User: The target is a GAF domain-containing protein from Eubacteriales, possibly just one domain of it, and the design is a 67-residue minibinder.

Target: MKVPKIFRMQIQNALTEQVVQGQGLKEVVNTLSNVLQLTVLLEDRFFQPLYFAKPLAGSEHDEDFIMPSLSQEFWLNGPGRTYYREMTHKKKSIKLPVLKDVPSQYPRLVAPIVVEEEIFGYLTVGCIRDGLESFEIAAITHATTICSVEFLKQLIALKAENSVKGDLIRDLLSG

Starting design: MSKEERAKEYELEFGMSLLEAVASDADESEKEELVEEMEDYVDSGSLVFDDLAELAKKIIKGKIEKL

The two are predicted to dock like this:
């Protein structure tokens, strides 16, 4: 089946639609999981889960897509510390191998979401059985970039809210 | 879904996601730029995705400067 060609009208319609706050992040996570046919998890800067997606599978195969989130303690003071340090120093994805004290059968790729030189969250792809092809790496990179745009919007909205609460000044983000 | 179909699907969906993310922040001139960049993205594939993303970030940051 051919992928439909995109038309100028569809582009213009996307530019006029209003999106519920947070929906863009949820949709990116779901899209990435569908494209990769792998488990995807988005976490905030404290490693708290925000959105999770897995491919649909029969009940007897649900164990193939289990990717439990890992705590902040695991990353900062536990077995993940060296991986966390490398990821945050380079601001690039890391591959977390299978560790015996972690209930996961497969490696994960963890990508930091960088906004204004700071990490605002983490996008994790798990249940990786046979490595990732170049188009899959590109899809992960693109999803990470979209997440960074969405977090930038949240950062700017938060700054506008704090400015209004502190001062009677300016309609910074009236739109 | 074949690998080719998956690759095309992700390019379209992620490009559209960027447009949707920035839509409320773009004025009419910026929307015209987004249309042109998105058409270039569709024609050229993933190589120009960064150009589309940088335009979106610029539009979002520019809202603060205008205000």
């Amino acid at each position: 089946m051919k992928v439909p060609k995109i038309f100028r009208m569809q582009i213009q319609n996307a530019l006029t639609e209003q999106v519920v706050q947070g929906q863009g992040l949820k949709e990116v996570v779901n899209t990435l999981s569908n494209v990769l046919q792998l488990t995807v998890l988005l976490e905030d800067r404290f490693f708290q889960p925000l959105y999770f997606a897995k491919p649909l599978a029969g009940s007897e195969h649900d164990e193939d897509f289990i990717m439990p989130s890992l705590s902040q303690e695991f990353w900062l003071n536990g077995p993940g510390r060296t991986y966390y340090r490398e990821m945050t120093h380079k601001k690039k994805s890391i591959k977390l191998p299978v560790l015996k004290d972690v209930p996961s059968q497969y490696p994960r790729l963890v990508a930091p979401i960088v906004v204004e030189e700071e990490i605002f969250g983490y996008l994790t792809v798990g249940c990786i059985r046979d490595g990732l092809e170049s188009f899959e790496i590109a899809a992960i990179t693109h999803a990470t970039t979209i997440c960074s745009v969405e977090f930038l919007k949240q950062l700017i909205a938060l700054k506008a809210e704090n400015s209004v609460k502190g001062d009677l000044i300016r309609d910074l983000l009236s739109g | 879904m074949s690998k080719e179909e998956r690759a095309k699907e992700y390019e379209l969906e992620f490009g559209m996601s960027l447009l949707e993310a920035v839509a409320s922040d773009a004025d009419e001139s910026e929307k015209e730029e987004l249309v042109e960049e998105m058409e270039d993205y569709v024609d050229s594939g993933s190589l120009v995705f960064d150009d589309l993303a940088e335009l979106a970030k610029k539009i979002i940051k520019g809202k603060i400067e205008k205000l």

How does the binder sit?

Model: It uses three helices. In the first, F14 lies against target T31, L32, A139, H142 and I146. The second meets target I11 and L15, and the third runs along the target from H142 to I156. All structures and binding effects here are predictions, with no binder made or tested. Each variant mutates the template, meaning the best binder so far.

User: What does R to K at position 6 do?

Model: Predicted binding is much weaker. In the first helix, R6 touches target V35 and hydrogen-bonds to its backbone. The shorter lysine may not replace that bond in this template, but the variant has no reliable pose to check.

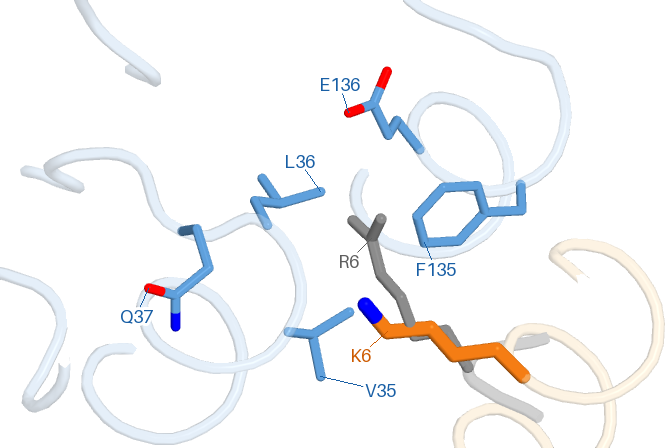
R to K at position 6 near target V35, F135 and E136, with the old side chain gray, the new one orange and target residues blue. The close-ups each come from a single predicted structure, whose polar contacts are dashed; the text counts only contacts that most of the models share.

User: And Y to S at position 10?

Model: This variant ranks higher and becomes the template. Y10 lies against target V35, A138, A139 and H142, while serine keeps only V35. Binder E39 and V42 gain contact with target V3, and binder E20 no longer sits near the like-charged target E17. Removing the bulky ring may let the binder settle more comfortably.

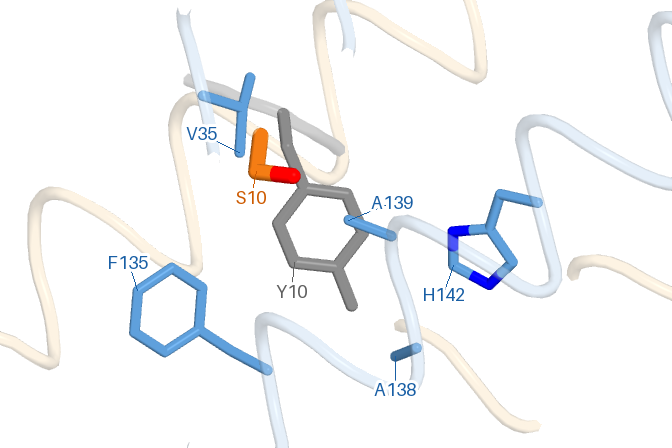
Y to S at position 10, with target V35, A138, A139 and H142.

User: What about M to I at position 38?

Model: It is computed to be highly unfavorable. M38, in the second helix, rests on target I11, whereas isoleucine meets F7 instead. Binder K31 also loses its hydrogen bond to target L15, and binder L34 its contact there. The branched side chain probably fits less well than flexible methionine.

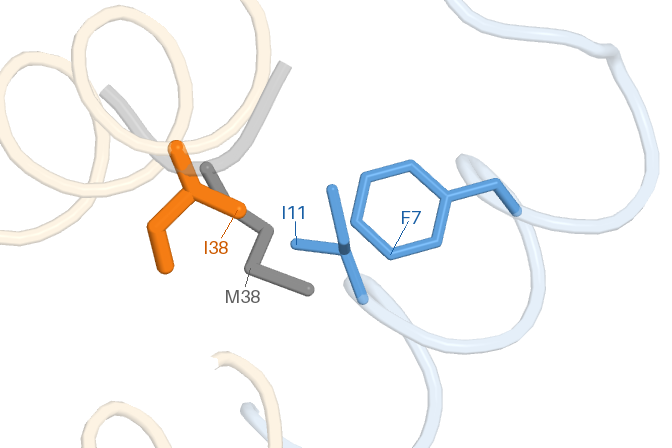
M to I at position 38, with target F7 and I11.

User: Suppose we combine L to E at position 18 with F to L at position 49?

Model: The pair ranks far lower, and its placement is uncertain. In the template, L18 covers target I146 and V149, and F49 covers H142, T145 and I146. Adding charge to this largely nonpolar surface could hurt, as could removing the ring, and the two effects cannot be separated.

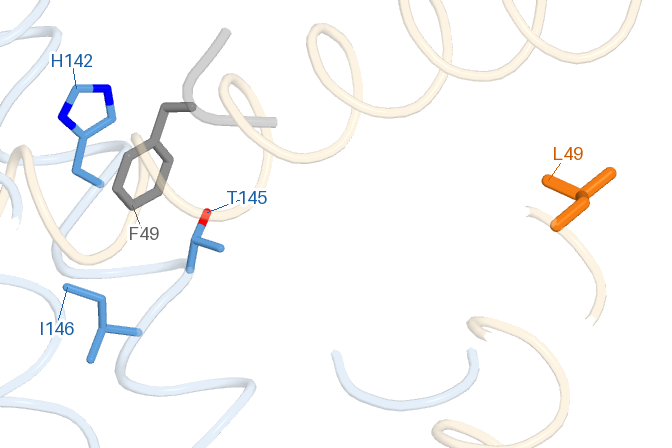
F to L at position 49, laid onto the template's pose, with target H142, T145 and I146.

User: How about S to D at position 17 with I to V at position 64?

Model: Predicted binding is far weaker, with no dependable pose. S17 only grazes target I146, and I64 rests on target I156. Aspartate may put charge too near a hydrophobic residue, or valine may offer too little reach.

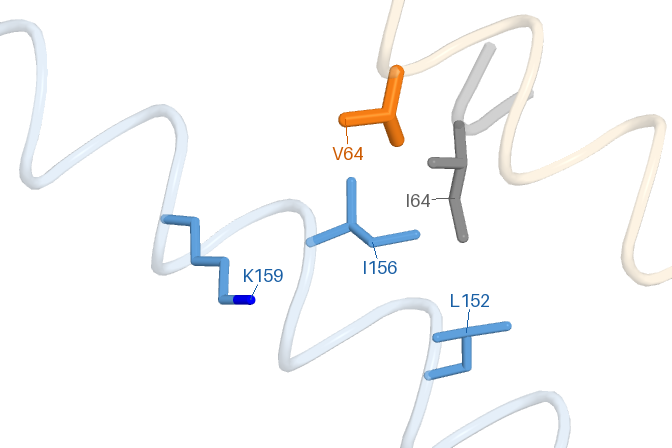
I to V at position 64, with target L152, I156 and K159.

User: And I to K at position 64, alone?

Model: That ranks much lower, and the model cannot place it with confidence. Lysine replaces a hydrophobic partner for target I156 with a positive charge near target K159, plausibly a poor match for both.

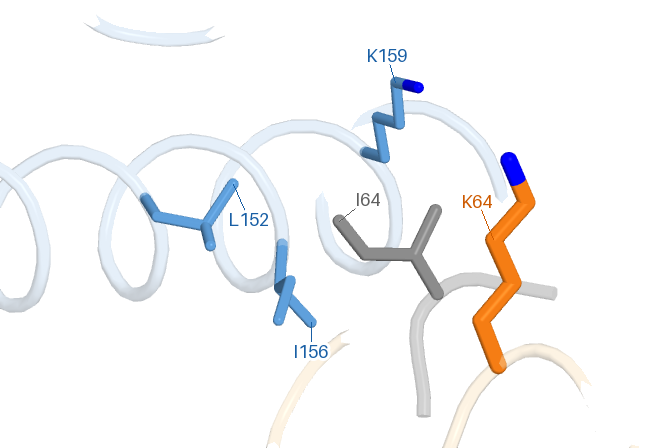
I to K at position 64, laid onto the template's pose, with target L152, I156 and K159.

User: What happens with K to R at position 31?

Model: Predicted binding is weaker. In the second helix, K31 touches target L15 and hydrogen-bonds to its backbone. Arginine keeps the contact but loses the bond, suggesting that its broader tip fits less well despite the same charge.

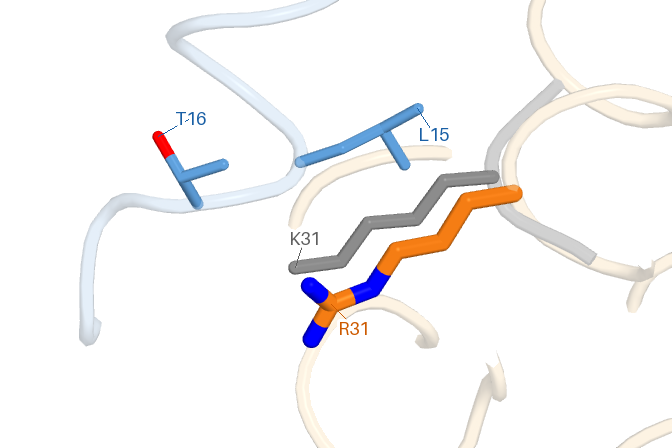
K to R at position 31, with target L15 and T16.

User: What about L to M at position 34 with V to A at position 35?

Model: Together they are computed to be unfavorable. L34 sits against target L15, which methionine only brushes. Binder V35 contacts target R8 and I11, while alanine just skims I11 and L15. Binder K31 loses its hydrogen bond too. Looser packing is a likely cause, though neither mutation is isolated.

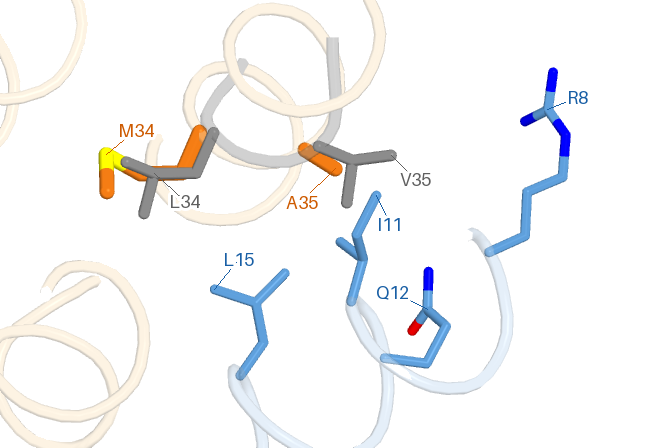
L to M at position 34 and V to A at position 35, with target R8, I11 and L15.

User: And L to Y at position 18 with A to F at position 21?

Model: This variant ranks far lower and has no trustworthy pose. In the template, L18 meets target I146 and V149, and the backbone of A21 hydrogen-bonds to target K153. Either new ring could crowd that close approach.

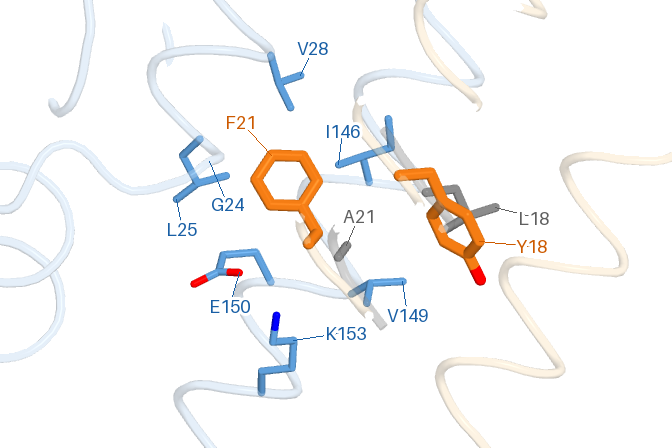
L to Y at position 18 and A to F at position 21, with target I146, V149 and K153.

User: What do E to K at position 20 and K to F at position 57 do together?

Model: Predicted binding is stronger, and both enter the template. E20 touches target V19, whereas K20 meets A14 and forms a salt bridge with target E17. In the third helix, K57 touches only target V149, while F57 spreads across S148, V149 and L152. Binder E11 also gains a hydrogen bond to target H142, though binder K31 loses its bond to L15. Charge pairing and wider nonpolar coverage could both help, so neither mutation gets sole credit.

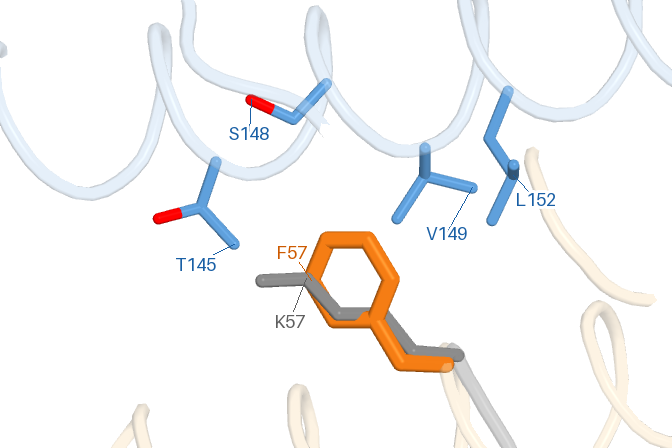
K to F at position 57, with target S148, V149 and L152.

User: How does I to L at position 64 fare?

Model: It ranks about level, so the template stays. Leucine keeps the contact with target I156 and adds K159, while binder R6 loses a salt bridge to target E136. A hydrophobic side chain of the same size seems to serve equally well.

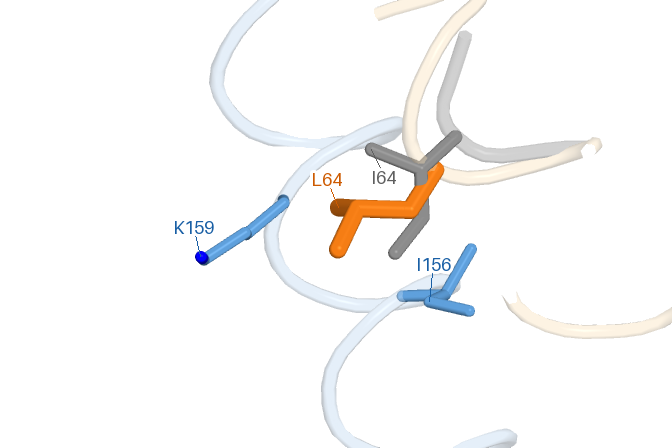
I to L at position 64, with target I156 and K159.

User: What about R to K at position 6 with E to K at position 65?

Model: Predicted binding is essentially unchanged, and neither is carried forward. In this template, R6 touches target F135 and pairs with E136, and lysine keeps only F135. Position 65 makes no lasting contact either way. The contrast with the earlier lysine variant could reflect the different template or the second mutation.

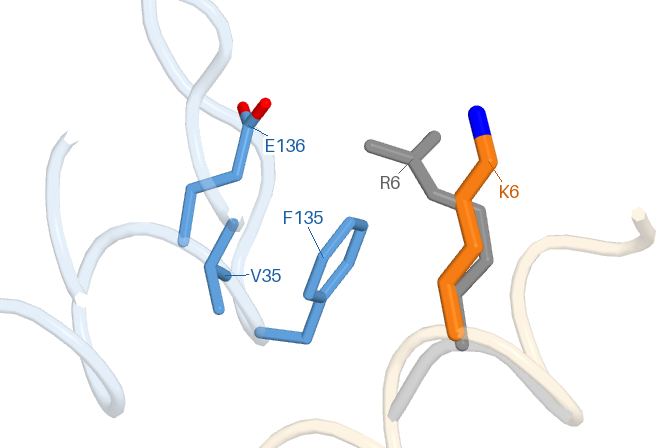
R to K at position 6, with target V35, F135 and E136.

User: And L to A at position 67?

Model: It is computed to be very unfavorable, leaving the pose uncertain. L67, the binder's last residue, makes only glancing contact with target I156, which does not explain so large an effect.

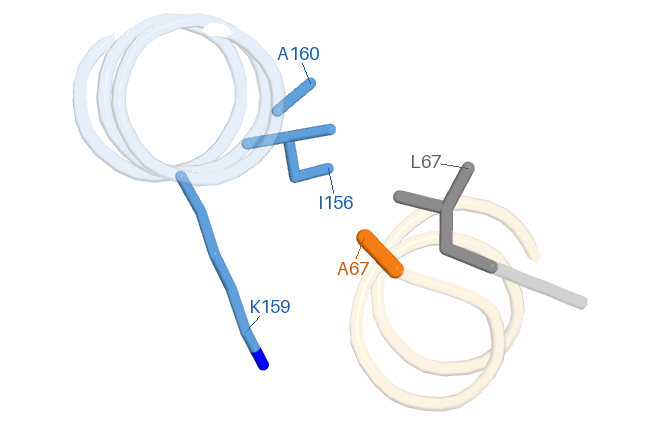
L to A at position 67, with target I156, K159 and A160.

User: What if K to E at position 3 accompanies L to A at position 67?

Model: The variant ranks far below the template, without a reliable pose. K3 forms a salt bridge with target E133, which glutamate would be expected to repel. But alanine at position 67 already causes a large drop alone, so the cost of reversing the charge is unknown.

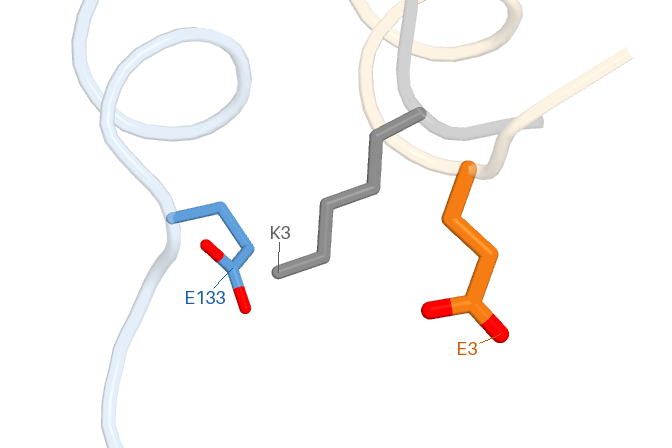
K to E at position 3, laid onto the template's pose, with target E133.

User: How about R to W at position 6?

Model: Predicted binding is much weaker, and no clear pose emerges. Tryptophan cannot make arginine's salt bridge to target E136. Yet the lysine variant on this template loses that bridge and holds its rank, so bulk or loss of charge may matter more.

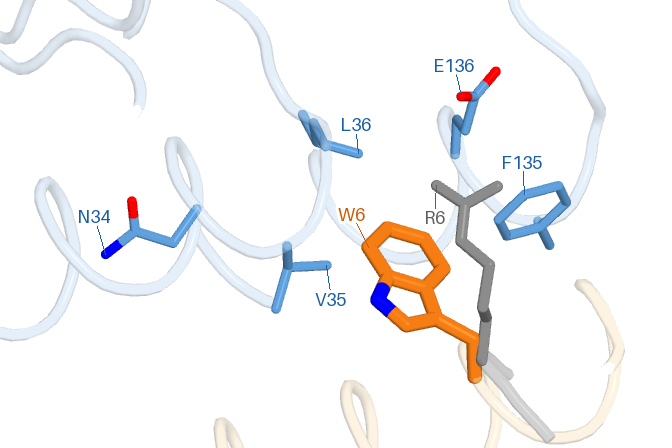
R to W at position 6, with target V35, F135 and E136.

User: And S to L at position 17 with K to R at position 61?

Model: The combination ranks much lower and cannot be placed reliably. S17 lightly touches target V28 and I146, where leucine may lack room. K61 pairs with target E116 and rests on L152, and arginine could alter that fit. This variant alone cannot say which matters.

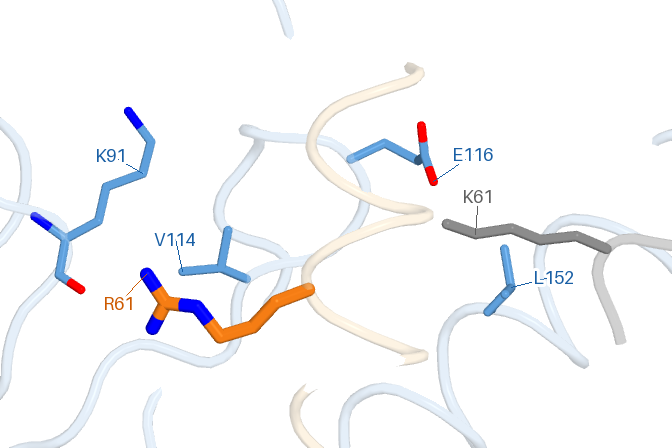
K to R at position 61, laid onto the template's pose, with target E116 and L152.

User: What does E to L at position 11 do?

Model: It is computed to be strongly unfavorable. Leucine still touches target H142 but cannot make glutamate's hydrogen bond to it. Binder R6 also loses target F135 and E136. A polar partner for the histidine appears important in this template.

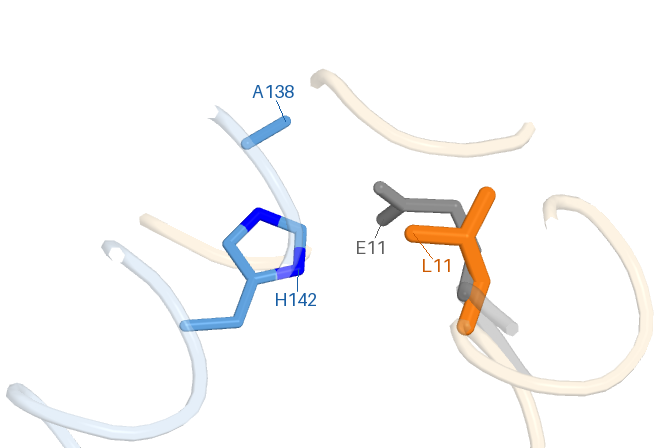
E to L at position 11, with target A138 and H142.

User: And K to R at position 61 by itself?

Model: The ranking hardly moves, and the template stands. Arginine keeps the salt bridge to target E116 and gives up L152, which binder I64 now touches. This points to leucine at position 17 as the likely problem in the earlier pair.

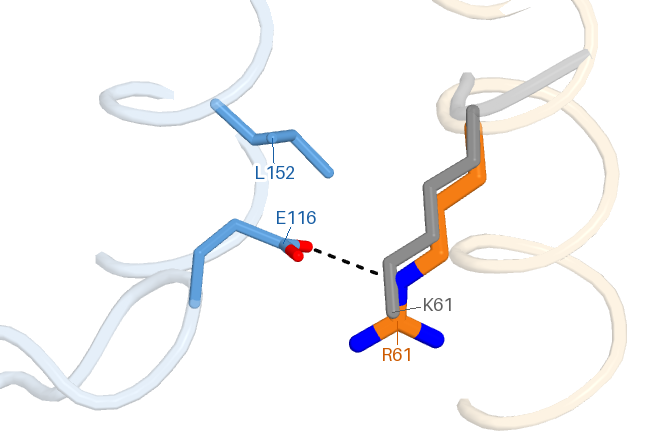
K to R at position 61, with target E116 and L152.

User: Which design comes out best overall?

Model: The one with Y to S at position 10, E to K at position 20 and K to F at position 57. It ranks above the start, and its interface is predicted with confidence.

Final design: MSKEERAKESELEFGMSLLKAVASDADESEKEELVEEMEDYVDSGSLVFDDLAELAFKIIKGKIEKL

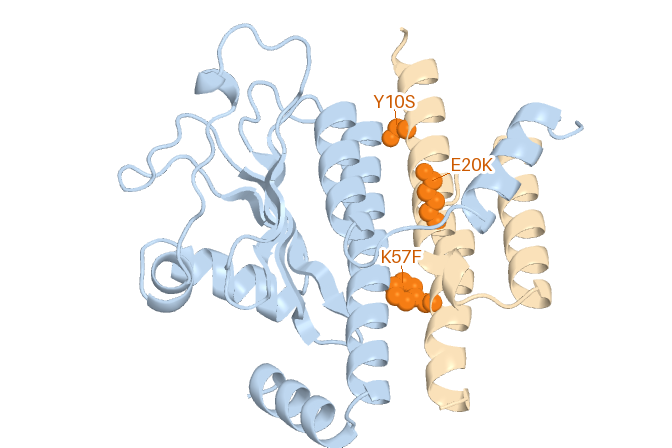
The final complex, with the target pale blue, the binder pale orange and side chains that differ from the start as orange spheres.

User: So what does this target want from a binder?

Model: The predictions favor two hydrophobic patches. Binder F14, L18, F49, F57, I60 and isoleucine or leucine at position 64 cover the target from A139 to I156. Binder L19, L34, V35 and M38 cover target I11 and L15.

Around these, they favor matched polar partners: binder E11 for target H142, K20 for E17, and lysine or arginine at position 61 for E116. Binder K3 and R6 pair with target E133 and E136. Small serines suit positions 10 and 17, and K31 and L67 are best kept.

They disfavor tryptophan at position 6, leucine at 11, isoleucine at 38 and lysine at 64. Added charge or bulk at positions 17, 18 and 21 also looks risky, though that evidence comes only from paired mutations.